The target was an archaeal DNA-binding protein, or possibly one domain of it.

Target sequence: MSEMTEEGEEGNASAYEKALEEARKERIAELQRRETLKQLLEPAAYERLANIRAASPQTYQQLASLVIYLYQNGQLRGKLSEEALQQLIGKIVSNRRETKITRISK

Starting nanobody, numbered sequentially along the chain: QVQLQESGGGLVQPGGSLRLSCTASESTSSIFVMGWYRQISGKERELVARISLIDGRIDYSDSVKGRFTITRDNTKNTVYLQMNSLKRGDTAVYYCNAGIVTSSGPKEIWGQGTQVTVSS

Co-folded model of the target and the binder:
Amino acid sequence: MSEMTEEGEEGNASAYEKALEEARKERIAELQRRETLKQLLEPAAYERLANIRAASPQTYQQLASLVIYLYQNGQLRGKLSEEALQQLIGKIVSNRRETKITRISK
Amino acid sequence: QVQLQESGGGLVQPGGSLRLSCTASESTSSIFVMGWYRQISGKERELVARISLIDGRIDYSDSVKGRFTITRDNTKNTVYLQMNSLKRGDTAVYYCNAGIVTSSGPKEIWGQGTQVTVSS
């Protein structure tokens, strides 16, 4: 004769619900960050950041954090241009030593 | 790991001048801002001057505007603080500060500080 406990099933459902709520909070935080970044970047720079997000999540995270840091420390006035974003990308690549994102321009 | 080396502090009479320097180690080029803070005895550490390595923007505290000048040597990861018309109220430990990119996000690095004493 097998026994089942309601506490075991409720515990599993509660853990599942907590995991869902944490995932939802993380998604909301990321969407809020993207809205912040949209306000801090010129449209061309924001588009490039979005392309980086799709192609290289690690580079995106470092770059997003750096842009927000500059804003929070009063070093970002006006919107960040695509040229300034490229310089920030250079700082990230130099720190890694593994791979450089190289852009050839005239 | 980035390290900051300060020099140039010392004793000077009111009205005098000093030039501080701060060099970041050549182990990284990930620095995006450098500058100077000071701690006057009994007070909180305060910004003196900083310069962005992204766009060259310079910020000064109101208490030093017109008397202090921050400059950068782009080839050496070095910043200088020219301190003119020094007052007894400028007596403090002066700290170099840098913002660096790391794999876990931006971080601040601090020097060990150099004493500036303005006294007759």
């Amino acid at each position: 004769m097998s026994e089942m406990t309601e506490e075991g099933e409720e515990g599993n459902a509660s853990a599942y619900e907590k995991a869902l709520e944490e995932a939802r909070k993380e998604r909301i935080a990321e969407l809020q960050r993207r809205e912040t970044l949209k306000q801090l970047l010129e449209p061309a720079a924001y588009e490039r950041l979005a392309n980086i997000r799709a192609a290289s999540p690690q580079t995106y995270q470092q770059l997003a954090s750096l842009v927000i840091y500059l804003y929070q420390n009063g070093q970002l006035r006006g919107k960040l241009s695509e040229e300034a974003l490229q310089q920030l990308i250079g700082k990230i690549v130099s720190n890694r030593r593994e791979t450089k994102i190289t852009r050839i321009s005239k | 790991q980035v390290q900051l080396q300060e020099s140039g502090g010392g004793l000077v009479q009111p009205g005098g001048s000093l030039r501080l320097s701060c060099t970041a180690s050549e182990s990284t080029s990930s620095i995006f801002v450098m500058g100077w803070y000071r701690q006057i005895s009994g007070k909180e550490r305060e910004l003196v001057a900083r310069i962005s390595l992204i766009d060259g923007r310079i910020d000064y505290s109101d208490s030093v505007k017109g008397r202090f000048t921050i400059t950068r040597d782009n080839t050496k990861n070095t910043v200088y603080l020219q301190m003119n018309s020094l007052k007894r109220g400028d007596t403090a430990v002066y700290y170099c500060n840098a913002g660096i990119v790391t794999s876990s996000g931006p971080k601040e690095i601090w020097g060990q500080g150099t004493q500036v004493t303005v006294s007759s």

Every structure and effect reported here came from computational prediction, and none was measured.

## Candidate 1

Ser29→Thr in CDR1, together with Pro106→Thr and Glu108→Gln in CDR3, ranked lower than the starting nanobody, which remained the parent sequence. Ser29 had hydrogen-bonded to target Ser94, Pro106 had rested against target Leu66 and Tyr69, and Glu108 had only grazed that tyrosine. The candidate could not be placed reliably on the target, so its new contacts were unknown and no single mutation could be blamed.

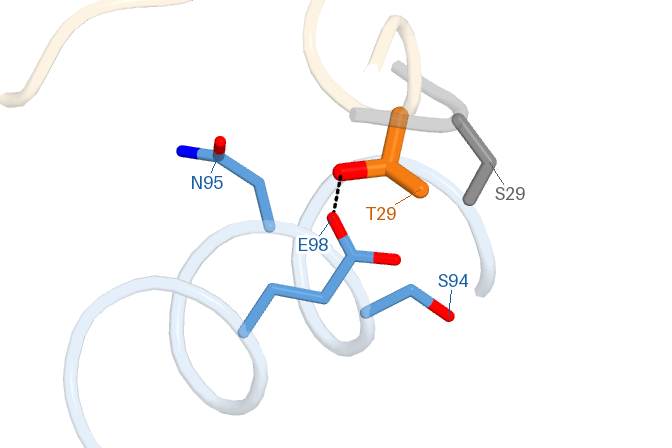
Ser29→Thr beside target Ser94, Asn95 and Glu98, with the old side chain in gray, the new one in orange and target residues in blue. The close-ups each come from a single predicted structure, whose polar contacts are dashed; the discussion ignores those that don't recur across predictions.

## Candidate 2

With Ile31→Val in CDR1 and Val101→Gln and Pro106→Ile in CDR3, predicted binding was much weaker. In the parent sequence, Ile31 bonded to target Lys91 through its backbone, while Val101 and Pro106 covered a nonpolar patch formed by target Leu66, Tyr69 and Ile92. A polar glutamine might have suited that patch poorly, but the modelled complex was too uncertain to show this.

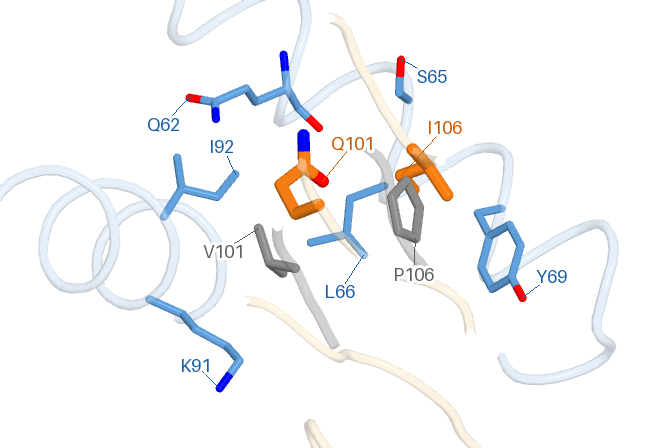
Val101→Gln and Pro106→Ile near target Leu66, Tyr69 and Ile92.

## Candidate 3

Three CDR1 mutations, Ser27→Glu, Ser30→Asp and Phe32→Tyr, came out behind in the prediction. Ser27 had made no consistent contact, Ser30 had touched target Asn95, and Phe32 had nestled among target Leu66, Tyr69 and Leu70. No dependable binding position emerged. Added negative charge near target Glu98 was one possible cost, and a hydroxyl in the greasy surroundings of the binder's Phe32 was another.

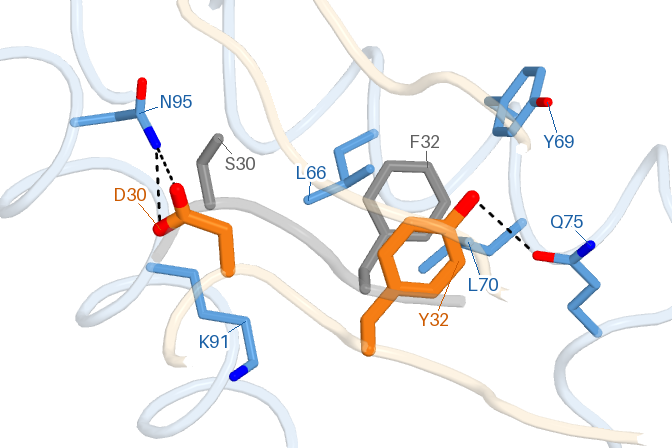
Phe32→Tyr and Ser30→Asp with target Leu66, Tyr69, Leu70 and Asn95.

## Candidate 4

Pro106→Ser, alone in CDR3, was expected to hurt. The proline ring had lain against target Leu66 and Tyr69, and with serine the model no longer settled on a clear arrangement. Proline offers a compact nonpolar surface and restricts the backbone, so a small, polar, more flexible residue plausibly gave up both advantages.

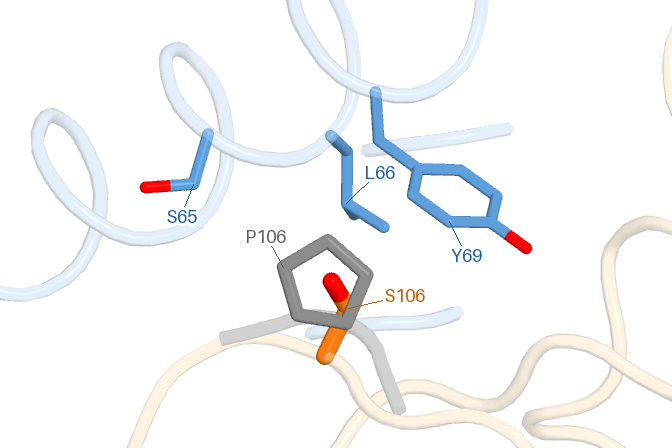
Pro106→Ser next to target Ser65, Leu66 and Tyr69.

## Candidate 5

Val33→Leu in CDR1, Arg57→Ser in CDR2 and Pro106→Ile in CDR3 together ranked lower. Val33 had leaned on target Gln75, and Arg57 had lain along target Arg77 despite their shared charge. Serine removed that charge pairing, but the candidate also lost the proline facing target Leu66 and Tyr69. Its placement was unreliable, and the effects could not be separated.

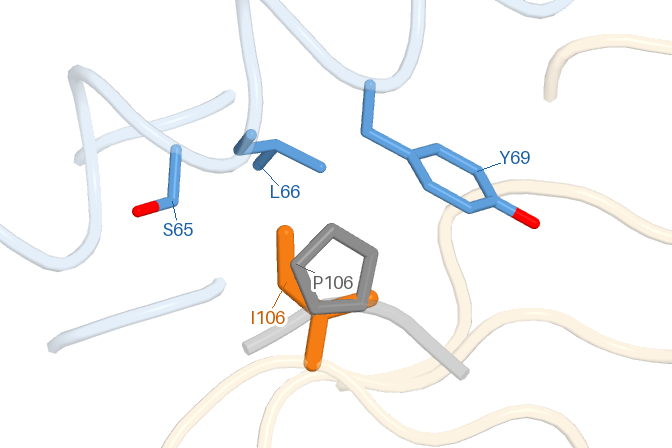
Pro106→Ile alongside target Ser65, Leu66 and Tyr69.

## Candidate 6

Phe32→Tyr in CDR1, combined with Ile54→Lys and Arg57→Phe in CDR2, gave weaker predicted binding. Ile54 had sat against target Ala84, Leu88 and Lys91, a largely nonpolar spot with a positive neighbour, which seemed an awkward home for lysine. The binder's Phe32 also gained a polar group where it had met target Leu66, Tyr69 and Leu70. Without a trustworthy complex, neither explanation could be checked.

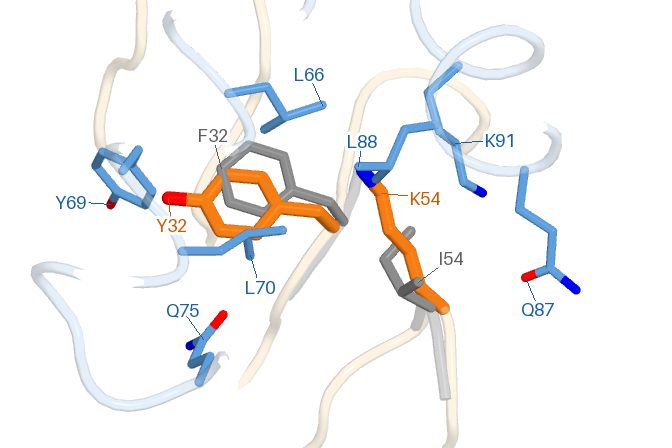
Phe32→Tyr and Ile54→Lys, overlaid on the parent's pose, near target Leu66, Tyr69, Leu70, Leu88 and Lys91.

## Candidate 7

Val101→Ile in CDR3 ranked about level with the parent sequence and was not carried forward. Isoleucine kept valine's contacts with target Leu66 and Ile92 and its backbone hydrogen bond to target Asn95, and it also reached target Lys91. The site apparently had room for one more carbon on a branched nonpolar side chain, but gained little from it.

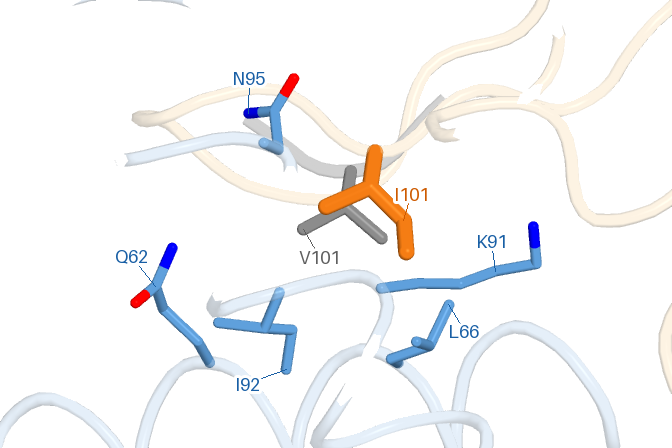
Val101→Ile among target Leu66, Lys91, Ile92 and Asn95.

## Candidate 8

Ser30→Arg in CDR1 came out ahead in the prediction and became the parent sequence. Serine had only touched target Asn95. Arginine stretched along target Ser94, Asn95 and Glu98, hydrogen-bonding to the asparagine and forming a salt bridge with the glutamate. Its length and charge appeared to suit this polar stretch of helix. Elsewhere, the binder's Thr28 gained a backbone hydrogen bond to target Lys91, while its Ile54 and Val101 picked up contacts with target Gln87 and Asn95, respectively.

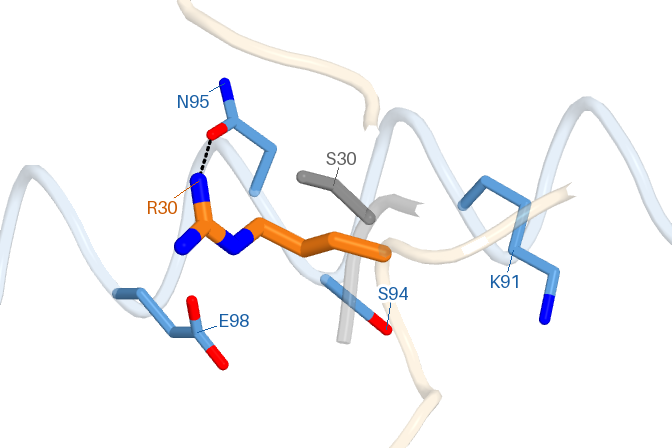
Ser30→Arg facing target Ser94, Asn95 and Glu98.

## Candidate 9

Arg30→Lys in CDR1, with Leu53→Phe and Ile54→Val in CDR2, fell far behind the new parent in the prediction. Leu53 had only brushed target Lys91, whereas Ile54 had met target Ala84, Gln87, Leu88 and Lys91. Valine offered less surface to that patch, and lysine replaced the arginine that had engaged target Asn95 and Glu98. The binding mode was unresolved, leaving each mutation's share unknown.

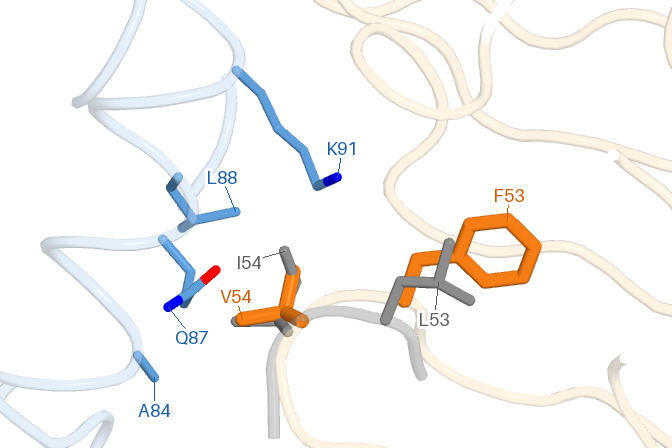
Ile54→Val and Leu53→Phe near target Ala84, Gln87, Leu88 and Lys91.

## Candidate 10

Arg50→Lys, Ile54→Lys and Arg57→Leu, all in CDR2, ranked far lower. Both arginines had hydrogen-bonded to the backbone of a target loop, Arg50 at Gly74 and Arg57 at Gly74 and Gln75. The candidate altered both while again putting a positive charge where the parent met target Leu88 and Lys91. Any of these could have contributed, and the model offered no firm geometry to decide among them.

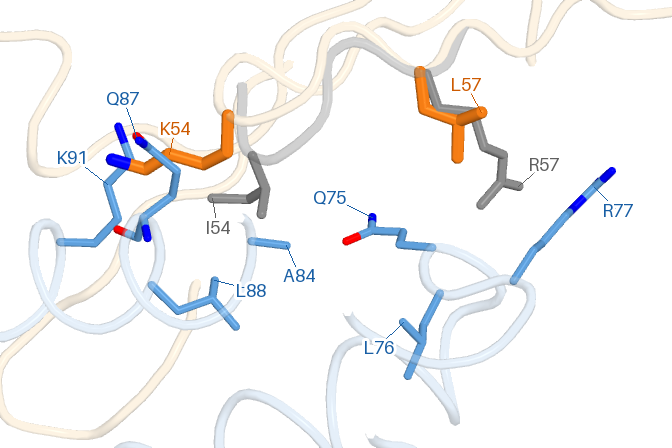
Ile54→Lys and Arg57→Leu, superimposed on the parent's pose, near target Gln75, Arg77, Leu88 and Lys91.

## Candidate 11

Arg57→Thr in CDR2 left predicted binding essentially unchanged, and the parent sequence stayed. Threonine still touched target Arg77 but lost the hydrogen bonds to the backbone of target Gly74 and Gln75. It also removed the positive charge beside target Arg77. The lost bonds and the relieved repulsion may have cancelled, or neither may have mattered much.

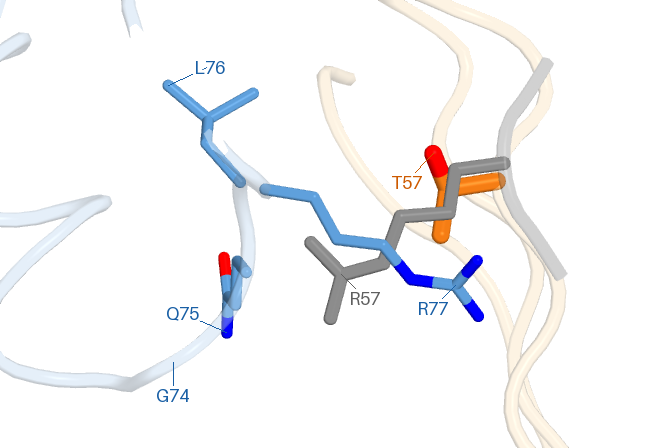
Arg57→Thr by the target loop from Gly74 to Arg77.

## Candidate 12

On its own, Arg30→Lys in CDR1 ranked lower. Arginine had hydrogen-bonded to target Asn95 and paired with target Glu98, while the lysine candidate had no well-defined position on the target. Positive charge alone was evidently not enough, perhaps because arginine's flat guanidinium group can bond in several directions at once. The contacts did not explain why the whole pose became uncertain, since the starting nanobody had managed with serine.

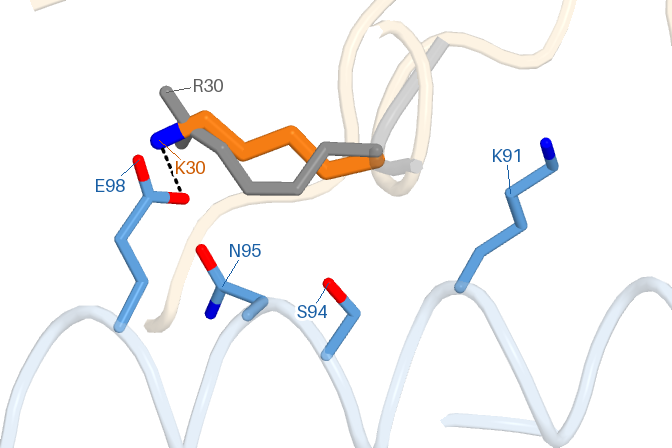
Arg30→Lys close to target Ser94, Asn95 and Glu98.

## Candidate 13

Ser29→Ala in CDR1 made no real difference to the ranking and was not kept. In the current parent, Ser29 hydrogen-bonded to target Glu98. Alanine lost that bond and instead bonded to target Lys91 through its backbone. The serine hydroxyl therefore seemed dispensable.

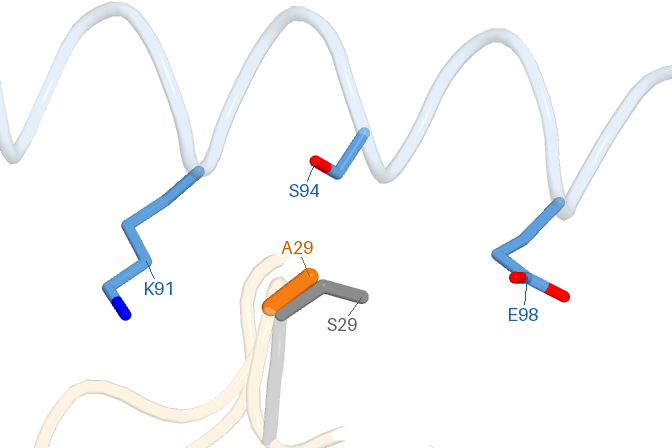
Ser29→Ala near target Lys91, Ser94 and Glu98.

## Candidate 14

Arg30→Ser in CDR1, plus Ile100→Pro and Ser103→Tyr in CDR3, was expected to hurt badly. The first mutation undid the gain at target Asn95 and Glu98. Ile100 had made no lasting target contact, though proline there could have distorted CDR3, and Ser103 had only skimmed target Asn95 and Thr99. The prediction gave no credible complex in which to examine the new residues.

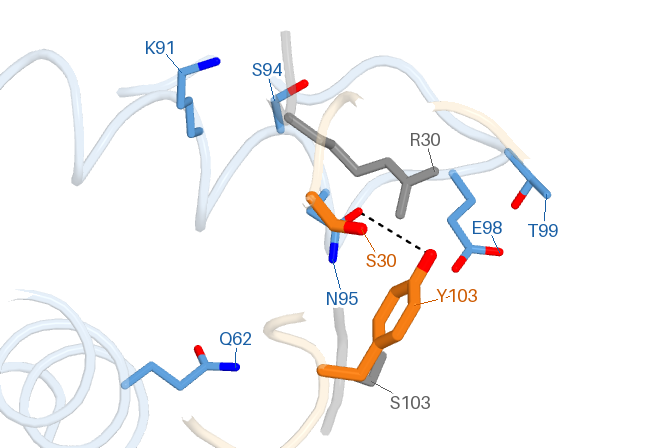
Arg30→Ser and Ser103→Tyr with target Ser94, Asn95, Glu98 and Thr99.

## Candidate 15

Predicted binding was much weaker with the single CDR2 mutation Ile54→Arg. Isoleucine had fitted against target Ala84, Gln87, Leu88 and Lys91, and with arginine the nanobody could not be positioned with any certainty. The likely problem was a positive charge on a mostly nonpolar patch next to target Lys91. Both candidates with lysine here had also ranked lower, although they carried other mutations.

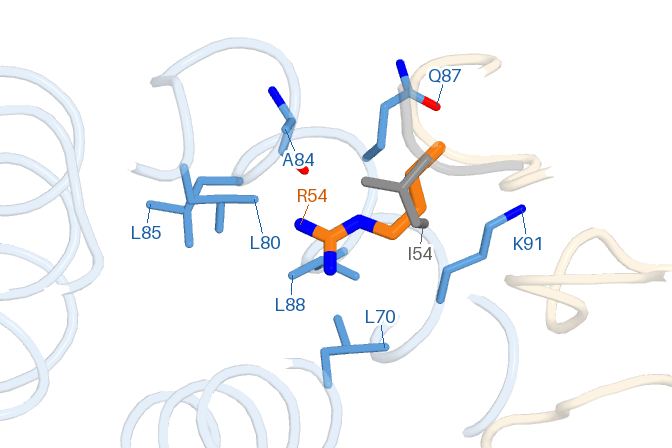
Ile54→Arg, placed on the parent's pose, among target Leu70, Leu80, Ala84, Leu88 and Lys91.

## Candidate 16

Pro106→Ile, this time alone in CDR3, ranked far lower. Proline's contacts with target Leu66 and Tyr69 gave way to an ill-defined complex. Since both polar serine and nonpolar isoleucine had now fallen behind as single mutations, hydrophobicity was probably not the whole requirement. The ring's shape, or its hold on the CDR3 backbone, seemed to matter.

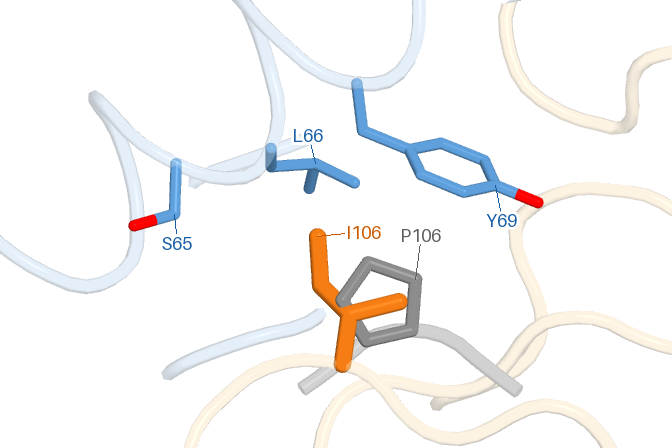
Pro106→Ile opposite target Ser65, Leu66 and Tyr69.

## Candidate 17

Ile31→Phe in CDR1 came out far ahead in the prediction and became the parent sequence. Like isoleucine, phenylalanine engaged target Lys91 only through a backbone hydrogen bond. The binder's Leu53 gained a backbone bond to that lysine, its Thr28 lost one, and its Ile54 lost touch with target Gln87 and Lys91. These contacts did not explain so large a gain. The ring may have helped shape CDR1 from within the nanobody.

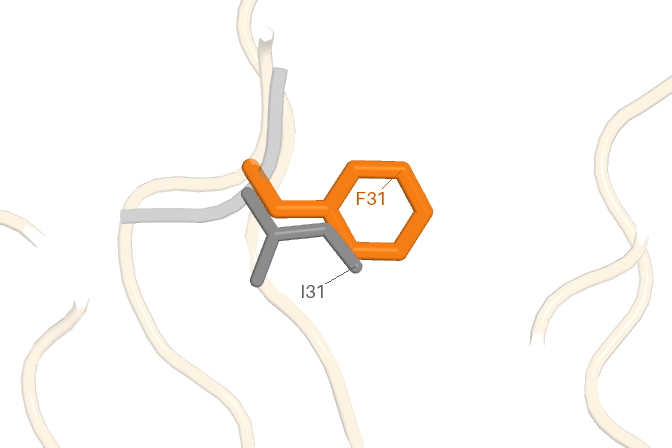
Ile31→Phe, with no target residue close enough to be drawn.

## Candidate 18

Ser103→Pro in CDR3 gave weaker predicted binding and was dropped. In this parent, Ser103 hydrogen-bonded to target Asn95. Proline still touched the asparagine but, having neither a hydroxyl nor a backbone NH, no longer bonded to it, which probably contributed to the decline. The backbone hydrogen bond from the binder's Leu53 to target Lys91 also disappeared, and one from its Ser29 appeared.

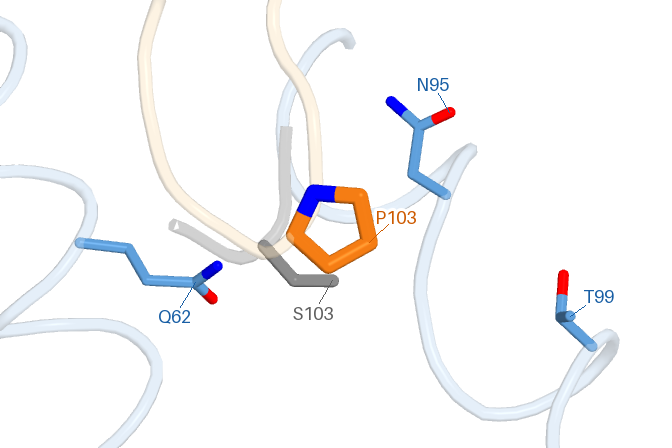
Ser103→Pro near target Gln62, Asn95 and Thr99.

## Candidate 19

Ile54→Tyr and Arg57→Trp in CDR2, with Thr102→Tyr in CDR3, ranked higher, and all three were kept. Where isoleucine had met target Ala84 and Leu88, Tyr54 contacted target Leu70, Leu80 and Leu88 and hydrogen-bonded to the backbone of target Gln75. Trp57 lost arginine's bond to that backbone but lay against target Arg77 without repulsion, a pairing that suits an aromatic ring. Tyr102, like threonine, only grazed target Gln62 and Asn95.

The binder's Glu108 also gained a hydrogen bond to target Tyr69, while its Leu53 lost the one to target Lys91. The CDR2 contacts offered a plausible explanation for the gain, but none of the three mutations was tested alone.

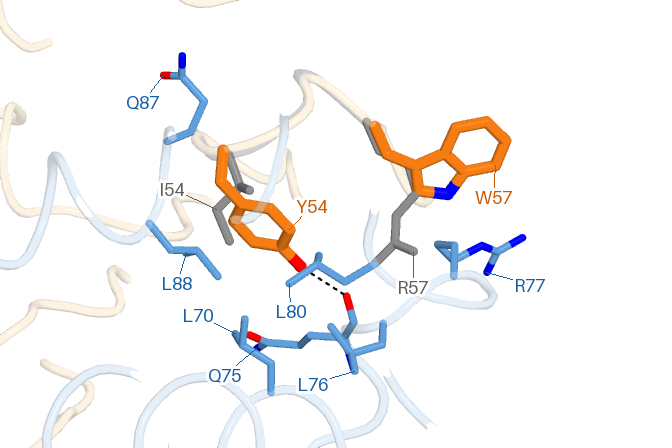
Ile54→Tyr and Arg57→Trp with target Leu70, Gln75, Arg77, Leu80 and Leu88.

## What the predictions favored

Candidate 19 was the best design overall, with a confidently modelled interface and a ranking far above the start. It carried Ser30→Arg, Ile31→Phe, Ile54→Tyr, Arg57→Trp and Thr102→Tyr.

Final nanobody sequence: QVQLQESGGGLVQPGGSLRLSCTASESTSRFFVMGWYRQISGKERELVARISLYDGWIDYSDSVKGRFTITRDNTKNTVYLQMNSLKRGDTAVYYCNAGIVYSSGPKEIWGQGTQVTVSS

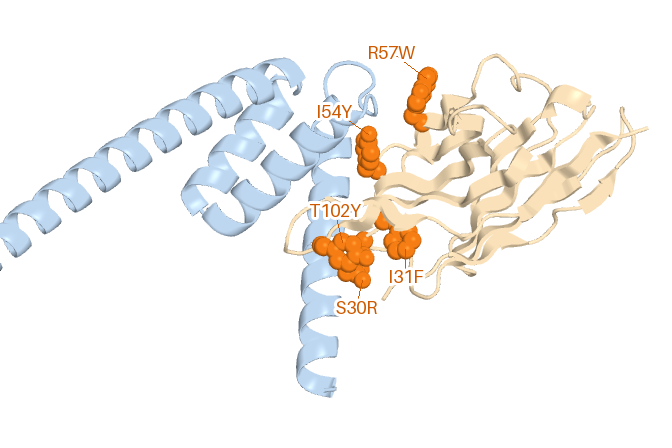
The whole final complex, with the target in pale blue, the binder in pale orange and the side chains that differ from the start as orange spheres.

The predictions favored nonpolar cover for the target's helices. Binder Phe32 and Pro106 met target Leu66 and Tyr69, and binder position 101 accepted valine or isoleucine against target Leu66 and Ile92. At binder position 54, the best design used tyrosine, with a ring for the target's leucines and a hydroxyl able to bond to the neighbouring loop.

At the polar edge, they favored binder Arg30 and Ser103, both hydrogen-bonded to target Asn95. That arginine still touched target Glu98 in the final model, though the salt bridge was no longer seen. On the target loop, binder Arg50 bonded to the Gly74 backbone, and target Arg77 was met by binder Asp59 and Trp57, although position 57 had also tolerated threonine. Phenylalanine at binder position 31 gave the largest gain, apparently indirectly.

The binder mutations to avoid, according to the predictions, were replacing Pro106, putting positive charge at position 54, exchanging Arg30 for lysine and putting proline at position 103. Tyrosine at position 32 and glutamine at position 101 appeared only in lower-ranked combinations, so the case against them remained weaker.